What a nanobody meets on the KH-like domain of Der

The surface in question is a patch of β-strands with a short loop beside it and the chain's tail at its edge. It offers greasy valines, an exposed tyrosine, a lysine, and strand edges with free backbone groups. It belongs to the KH-like domain of the GTPase Der from Ureaplasma urealyticum, and the binder laid over it is a nanobody. Every structure and outcome here is a computed prediction; none has been checked at the bench, so whether any of these designs really binds is unknown.

Target sequence: RKVATSLLNDVVIKANAFQEPPPFKGGRISISYVVQVQSQIPTFVLKCNNPKFLHFSYARYIENEIRKAFGFDSVPITLYWQDKN

Starting nanobody: EVQLVESGGGTVQPGGSLRLSCEVSGTFFRIDLMGWDRQAPGKQRELVATILSDGGTYYADSVKGRFAISRDKDKNTVYLEMNNLKPEDTAVYYCDVKDKTGPNSPSENSWGQGTQVTVSS

This is the structural model for those sequences.
């Protein structure tokens, strides 16, 4: 099922504003935008600066915010964190 | 370690077509995501198209209906068919892959050297 890209980005921007990424391995991840790939399982690609600084707990937080916003609580979804550069 | 070789770029006139290829080799577990980004001079790199192992696709709005991404299931090769090319498509095109080794894994630095596409009259 596809969600509107503008709503998807609003959800992620609000989630990031509410809880900023913690420092990890000497740096902080910075999320630029998110897109949805058309797939059997809801699949999202998060473009970000410095994904090597992504703490797993923050990745889970963003995943849960997407689940809550779009009603994916009971279904598998997949997130890919991809370096913008 | 993953190794990427992009090819198929060149110079074409507006309205022309090109087919980019990216061959993936080296050591990897399972490549779940393949795609193409591009970077025009003085601009930020942007995501152009993505394809998943199950055939799911994404296209940037600027290329929908003109570009088609595909992958060869027997080889680790991804293609970008680019049709009705416009001057705005001028950029270096980079192939990217994600080797999924765990949930929410960070992307490895998997970019190749890129292939230049120039659309000019």
């Amino acid at each position: 099922r596809k969600v509107a890209t503008s709503l998807l980005n609003d959800v992620v921007i609000k989630a990031n504003a509410f809880q900023e990424p913690p420092p990890f391995k000497g740096g902080r991840i910075s999320i630029s935008y998110v897109v949805q790939v058309q797939s059997q399982i809801p699949t999202f690609v998060l473009k970000c600066n410095n994904p090597k600084f992504l703490h797993f707990s923050y990745a889970r937080y963003i995943e849960n915010e997407i689940r809550k916003a779009f009603g994916f609580d009971s279904v598998p979804i997949t997130l890919y964190w991809q370096d913008k550069n | 370690e993953v190794q990427l070789v992009e090819s198929g770029g060149g110079t074409v006139q507006p309205g022309g077509s090109l087919r980019l290829s990216c061959e993936v080799s080296g050591t990897f577990f399972r490549i779940d995501l393949m795609g193409w980004d591009r970077q025009a001079p003085g601009k930020q790199r942007e995501l152009v198209a993505t394809i998943l192992s199950d055939g799911g696709t994404y296209y940037a709005d600027s290329v929908k209906g003109r570009f088609a991404i595909s992958r060869d299931k027997d080889k680790n090769t991804v293609y970008l068919e680019m049709n009705n090319l416009k001057p705005e498509d001028t950029a270096v095109y980079y192939c990217d892959v994600k080797d999924k080794t765990g949930p929410n894994s960070p992307s490895e630095n998997s970019w190749g050297q890129g292939t230049q596409v120039t659309v000019s009259s």

Residues are numbered sequentially along each chain, not by an antibody scheme. In the starting model, the binder's Leu52 and Tyr58 cover the target's Val37, with Leu52 also reaching Thr43 and Tyr80. Binder residues Asp32, Leu33 and Lys98 pack against Tyr80 too. Binder Asp37 forms a salt bridge with target Lys47, Asp54 hydrogen-bonds to Ser39, Asp96 hydrogen-bonds to Gln82, and Thr57 pairs backbone to backbone with Gln38.

The first candidate carries three mutations in CDR2: aspartate 54 to glycine, glycine 56 to tyrosine, and tyrosine 58 to phenylalanine. Asp54 bonds to the target's Ser39, Gly56 grazes Val37, Gln38 and Ser39, and Tyr58 packs on Val35 and Val37. Say whether this trio raises predicted binding.
Prediction: It doesn't; it lowers it greatly, and the starting design remains the current lead. The model gives no reliable placement for the new side chains. Losing Asp54's polar group and crowding position 56 could both contribute, but the trio can't be untangled.

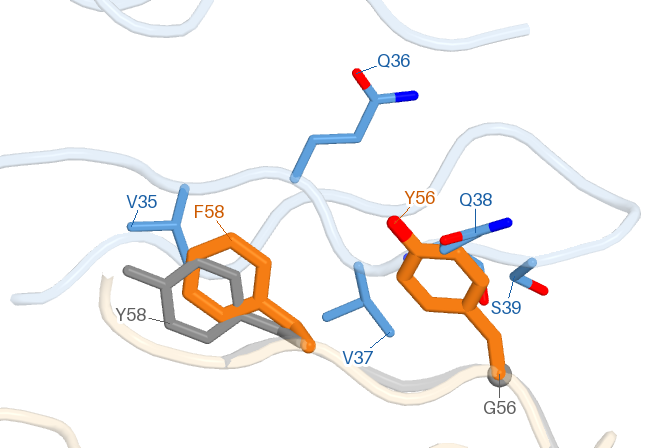
Tyrosine 58 to phenylalanine and glycine 56 to tyrosine, laid onto the earlier pose near target Val35, Val37, Gln38 and Ser39; old side chains gray, new ones orange, target residues blue. Only one of the repeated predictions is pictured each time, with dashes for its possible hydrogen bonds; the text follows the consensus of the predictions, so the two can differ.

Next, proline 106 to glutamine, in CDR3. The proline only brushes the target's Pro51. Is this a neutral change as far as predicted binding goes?
Prediction: No, it's beneficial, and Gln106 joins the current lead. The glutamine hydrogen-bonds to the target's Lys25, and binder Asp32 gains a hydrogen bond to Tyr80. A likely reason is that glutamine brings a polar group that proline's side chain lacks.

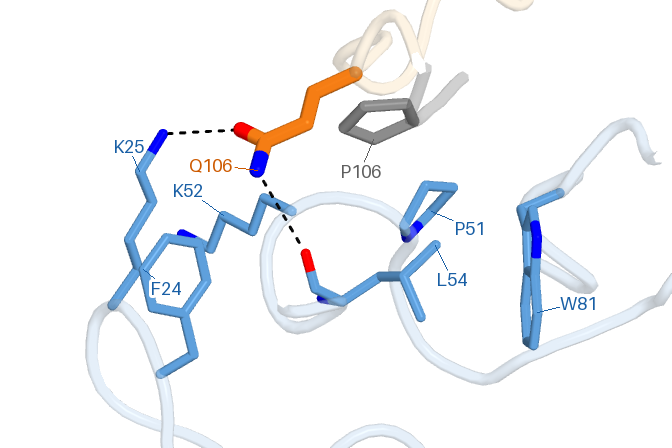
Proline 106 to glutamine, with target residues including Lys25, Pro51 and Trp81.

One position along, serine 107 to tyrosine. Ser107 also lies at the fringe, just reaching the target's Pro51. Would you expect this mutation to help the binder engage the target?
Prediction: No, it should hinder engagement, and the current lead stands. Tyr107 finds no lasting contact with the target. The larger ring may simply fit poorly here.

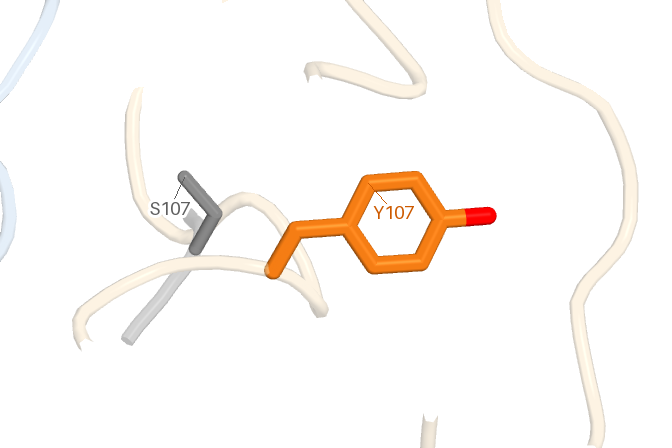
Serine 107 to tyrosine, with the old binder laid onto the new pose; no target residue is close enough to be drawn.

Another candidate combines leucine 52 to isoleucine, glycine 56 to arginine, and serine 107 to tyrosine. Leu52 packs on the target's Val37 and Thr43, while Gly56 and Ser107 make only light contact. Is the combination likely to make the binder stickier toward the target?
Prediction: No, likely much less sticky, so the current lead is unchanged. None of the new side chains is placed reliably. Arginine's bulk at a glycine position is one plausible problem, but the blame can't be divided among the mutations.

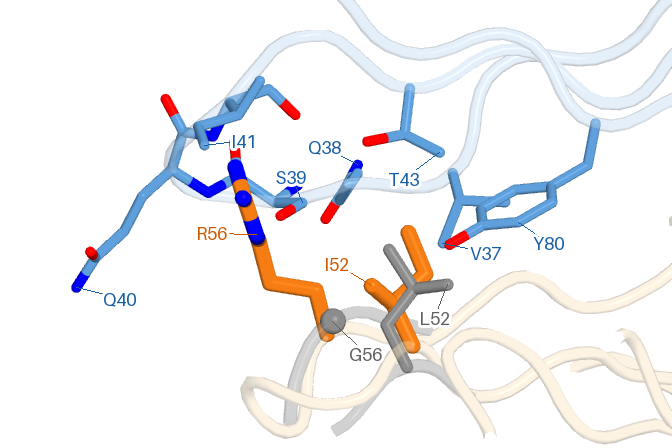
Leucine 52 to isoleucine and glycine 56 to arginine, laid onto the earlier pose, with target residues including Val37, Ser39, Thr43 and Tyr80.

Now lysine 100 to asparagine, in CDR3, where the lysine lightly touches the target's Tyr80. Say whether this raises predicted binding.
Prediction: It doesn't; it lowers it sharply, and the lead is kept. Asn100 holds no steady contact. Binder Asn109 picks up Gln82 and the backbone of Asp83, but Asp32 loses its hydrogen bond to Tyr80 and Lys98 its packing there. The lost grip on Tyr80 probably outweighs the gains.

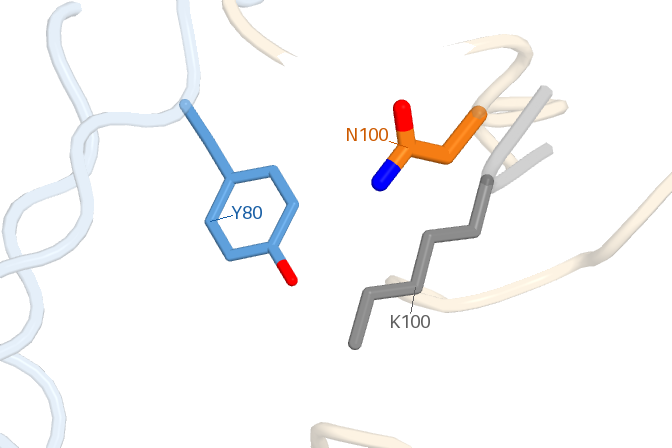
Lysine 100 to asparagine, with the old binder laid onto the new pose near target Tyr80.

Glycine 56 to proline comes alone this time. The glycine skims the target's Val37, Gln38 and Ser39. Is this a neutral change as far as predicted binding goes?
Prediction: No, it's strongly detrimental, and the current lead holds. The proline has no dependable modelled position. Proline is rigid where glycine is flexible, so the loop may be unable to keep its shape.

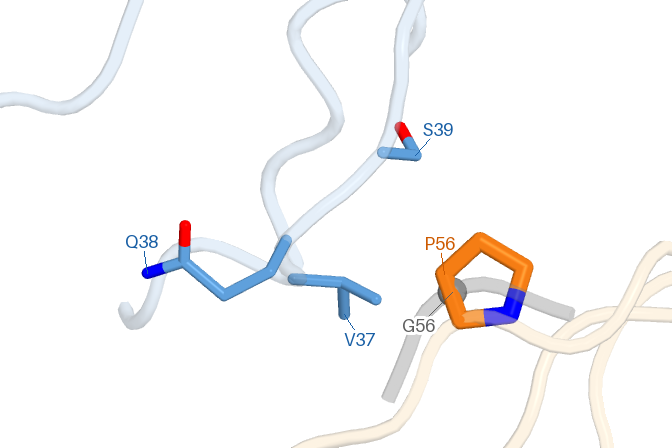
Glycine 56 to proline beside target Val37, Gln38 and Ser39.

In CDR3, aspartate 96 to isoleucine replaces a side chain that hydrogen-bonds to the target's Gln82. Would you expect this to help the binder engage the target?
Prediction: No, it should hinder engagement, and Asp96 stays in the lead. Ile96 still packs on Gln82, and binder Leu47 and Leu52 gain packing on Lys47 and Tyr80. The likely cost is that isoleucine cannot offer Gln82 a hydrogen bond.

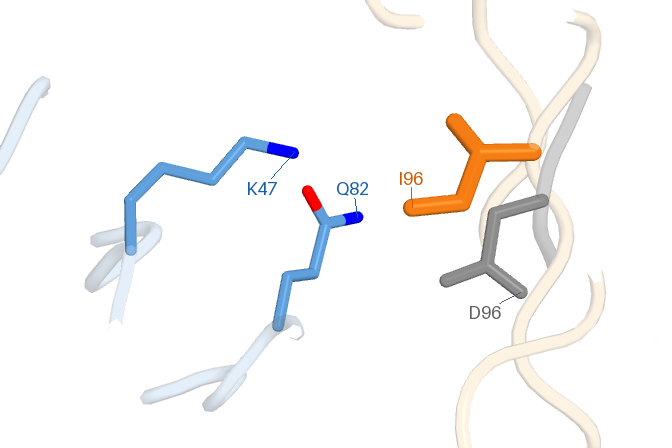
Aspartate 96 to isoleucine, with target Lys47 and Gln82.

Glutamate 108 to alanine removes a negative charge lying at the edge of contact with the target's Lys52. Is it likely to make the binder stickier toward the target?
Prediction: No, likely less sticky, and the lead keeps Glu108. Ala108 makes no steady contact, and although Leu52 gains packing on Tyr80, Lys98 loses its own. Giving up a charge that suits nearby Lys52 may also matter.

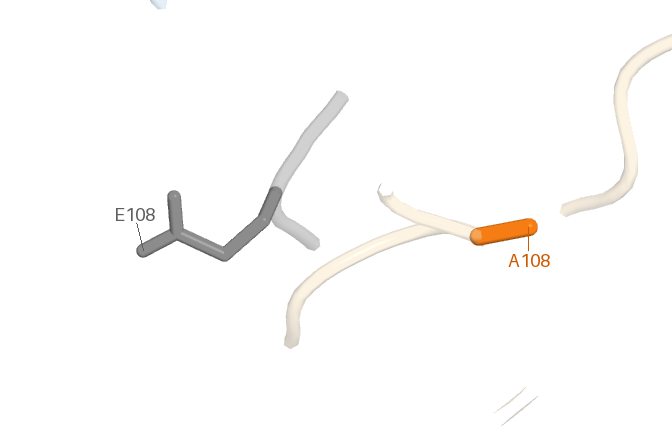
Glutamate 108 to alanine, with the old binder laid onto the new pose; no target residue is close enough to be drawn.

In CDR1, aspartate 32 to tyrosine changes a residue that both packs on and hydrogen-bonds to the target's Tyr80. Say whether it raises predicted binding.
Prediction: It doesn't; it lowers it by a wide margin, so Asp32 remains in the lead. The new tyrosine can't be placed with confidence. Its much greater size is a reasonable suspect.

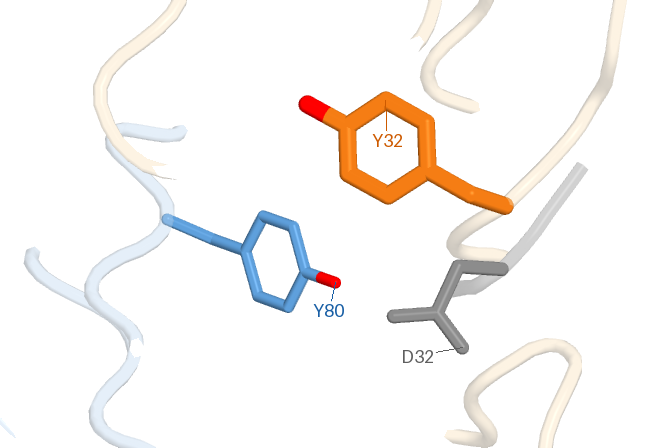
Aspartate 32 to tyrosine beside target Tyr80.

Asparagine 109 to aspartate acts in CDR3, where the asparagine has no steady target contact. Is this a neutral change as far as predicted binding goes?
Prediction: No, it's beneficial, and Asp109 enters the current lead. It packs on the target's Gln82 and Asp83 and hydrogen-bonds to the backbone of Asp83, while Gln106 now reaches Trp81. These contacts presumably outweigh the repulsion between Asp109 and the like-charged Asp83.

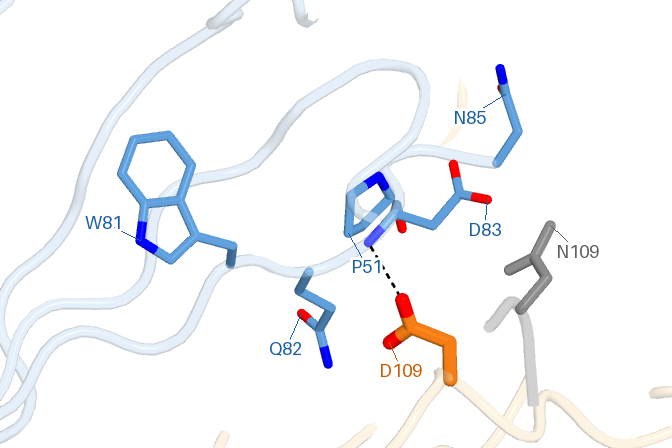
Asparagine 109 to aspartate, with target residues including Trp81, Gln82 and Asp83.

A further CDR3 candidate joins aspartate 96 to serine, lysine 98 to asparagine, and aspartate 99 to tyrosine. Asp96 bonds to the target's Gln82; Lys98 packs on Tyr80 and Gln82 and bonds to the backbone of Trp81; Asp99 grazes Tyr80. Would you expect this set to help the binder engage the target?
Prediction: Yes, it should help, and all three mutations are carried forward. Ser96 merely grazes Gln82, but Asn98 hydrogen-bonds to it while keeping Tyr80 and the Trp81 backbone. Tyr99 has no steady contact, and Asp32 loses its hydrogen bond to Tyr80. Asn98 may be taking over Asp96's polar role, though the set doesn't show which mutation matters.

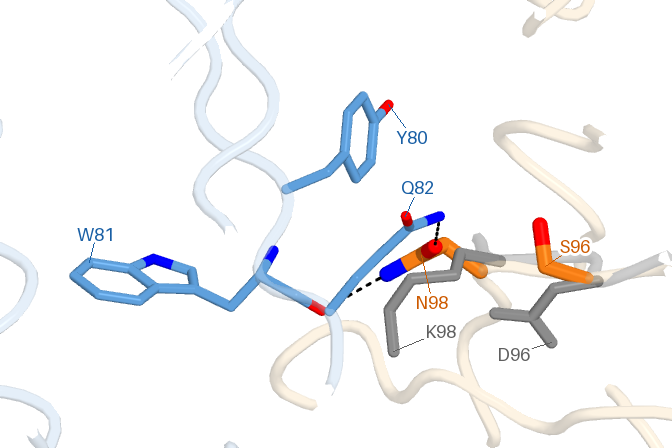
Lysine 98 to asparagine and aspartate 96 to serine, with target Tyr80, Trp81 and Gln82.

Threonine 57 to phenylalanine, in CDR2, alters a residue that pairs backbone to backbone with the target's Gln38. Is it likely to make the binder stickier toward the target?
Prediction: No, likely unchanged, and the lead retains Thr57. Phe57 keeps the pairing and adds packing on Gln38. That pairing doesn't use the side chain, which may be why the swap is tolerated.

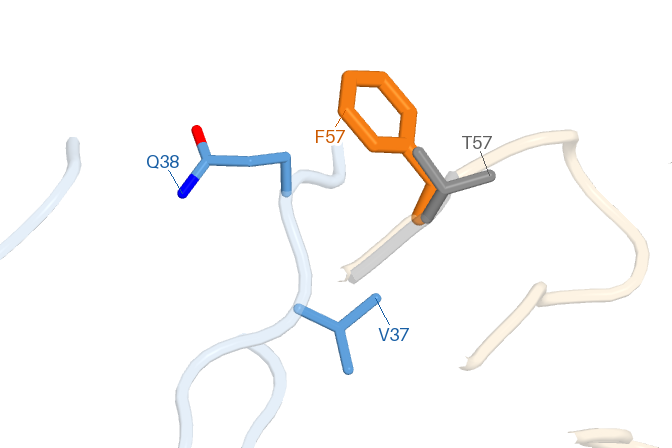
Threonine 57 to phenylalanine, with target Val37 and Gln38.

Asparagine 98 to tyrosine returns to a residue now touching the target's Tyr80, Gln82 and the backbone of Trp81. Say whether it raises predicted binding.
Prediction: It doesn't; it lowers it severely, and Asn98 stays. Tyr98 packs on Tyr80 and Trp81 and keeps the backbone bond, but the hydrogen bond to Gln82 is gone, and Ser107 drops off Tyr80. Extra aromatic surface apparently doesn't make up for that lost polar contact.

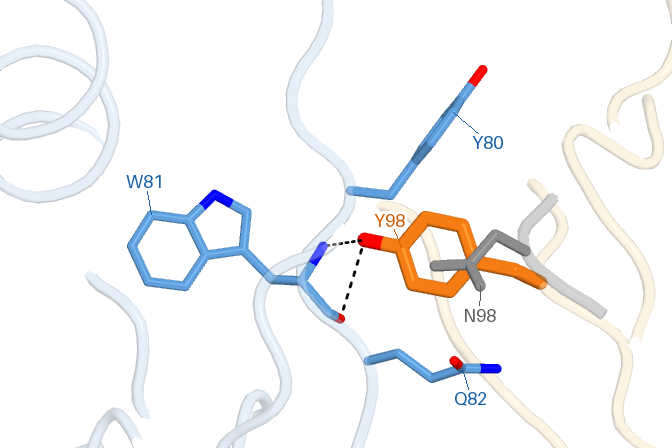
Asparagine 98 to tyrosine, with target Tyr80, Trp81 and Gln82.

Leucine 33 to isoleucine, in CDR1, is a subtle swap at a residue packed on the target's Tyr80. Is it a neutral change as far as predicted binding goes?
Prediction: No, it's highly detrimental, and the lead keeps Leu33. Ile33 packs on Tyr80 and also Val45, yet binder Arg45 loses Asn85 and Asn98 stops packing on Tyr80. Both side chains are greasy, so shape is the likelier culprit.

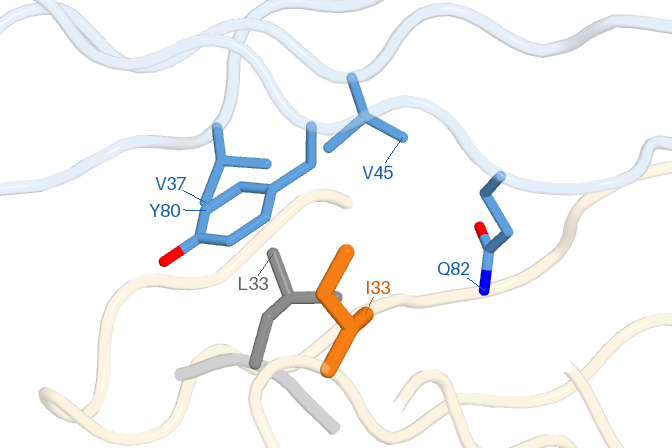
Leucine 33 to isoleucine, with target residues including Val45 and Tyr80.

Serine 107 to asparagine revisits a position that, in this lead, packs on the target's Tyr80. Would you expect it to help the binder engage the target?
Prediction: No, engagement seems unaffected, and Ser107 is retained. Asn107 packs on Tyr80 as well, so one small polar side chain seems to serve about as well as the other.

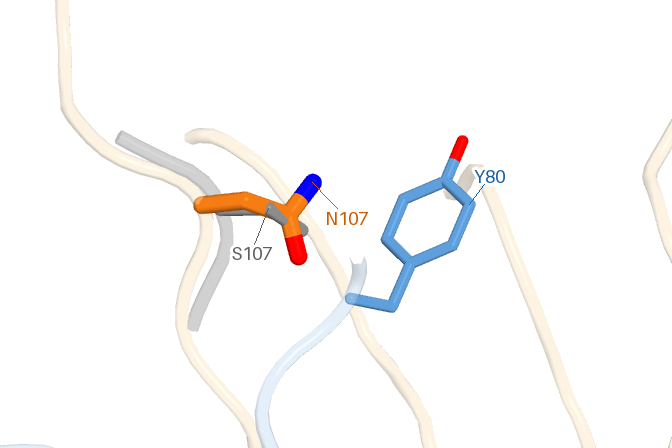
Serine 107 to asparagine beside target Tyr80.

The next candidate brings together leucine 52 to glutamate, glycine 56 to alanine, and asparagine 98 to glycine. Leu52 packs on the target's Val37, Thr43 and Tyr80, Gly56 skims Val37 and Gln38, and Asn98 holds Tyr80, Trp81 and Gln82. Is this likely to make the binder stickier toward the target?
Prediction: No, likely far less sticky, and the lead is untouched. No new side chain settles into a trustworthy position. A charge replacing greasy Leu52 and the loss of Asn98's side chain are both plausible causes, but they arrive together.

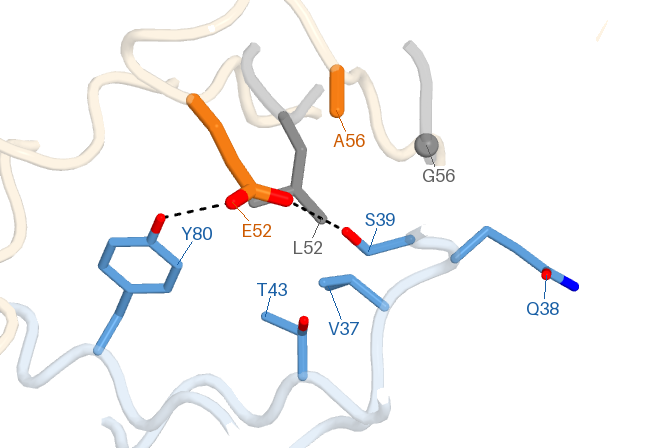
Leucine 52 to glutamate and glycine 56 to alanine, with target residues including Val37, Thr43 and Tyr80.

Aspartate 32 to tyrosine appears again, now against the updated CDR3. Asp32 here packs on the target's Tyr80 without the hydrogen bond. Say whether the mutation raises predicted binding.
Prediction: It doesn't; it lowers it greatly once more, and Asp32 stays. Tyr32 still packs on Tyr80, but Asn98 loses both Tyr80 and the Trp81 backbone, and Arg45 loses its bond to the Asn85 backbone. The bulkier ring may be displacing its neighbors.

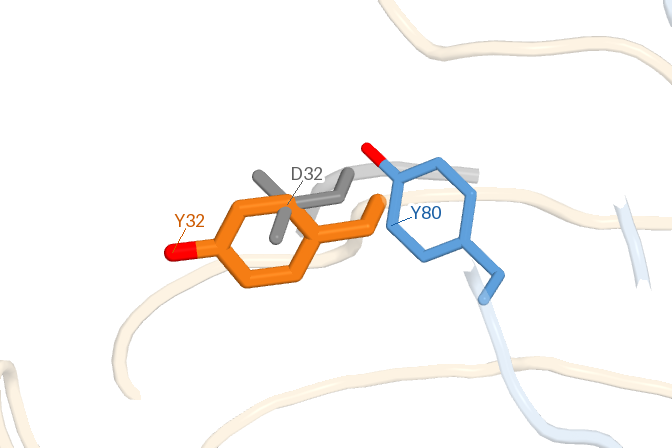
Aspartate 32 to tyrosine beside target Tyr80, in the updated lead.

The best design overall is therefore the one carrying glutamine 106, aspartate 109, serine 96, asparagine 98 and tyrosine 99, and it is predicted to bind far better than the start.

Final nanobody: EVQLVESGGGTVQPGGSLRLSCEVSGTFFRIDLMGWDRQAPGKQRELVATILSDGGTYYADSVKGRFAISRDKDKNTVYLEMNNLKPEDTAVYYCSVNYKTGPNSQSEDSWGQGTQVTVSS

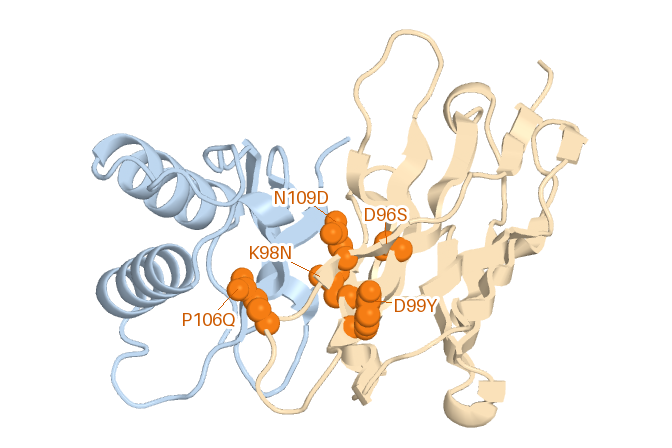
The whole final complex, target pale blue and binder pale orange, with the side chains that differ from the start shown as orange spheres.

What does this target want from a binder? The predictions favor a compact cluster around the target's Tyr80: aspartate at 32 and leucine at 33, since tyrosine and isoleucine there both cost a great deal. They favor a polar side chain at 98 that can reach Gln82 and the Trp81 backbone; asparagine does this, and tyrosine is much worse. Aspartate at 109 suits the neighboring stretch around Gln82 and Asp83. Position 107 accepts serine or asparagine, while tyrosine did worse in an earlier lead. Glutamine at 106 helps when introduced, though its contacts shift as the loop changes.

In CDR2, glycine at 56 looks worth keeping: proline alone is very costly, and bulkier residues fail in company. Leucine at 52 fits the greasy patch of Val37, Thr43 and Tyr80, but its replacements were only tried alongside other mutations, so that lesson is tentative. Position 57 is forgiving, provided its backbone pairing with Gln38 survives. The salt bridge from binder Asp37 to target Lys47 lasts into the final model, but no mutation tests it. Above all, avoid trading a well-placed polar contact for bulk or grease: on this surface, more contact isn't necessarily better predicted binding.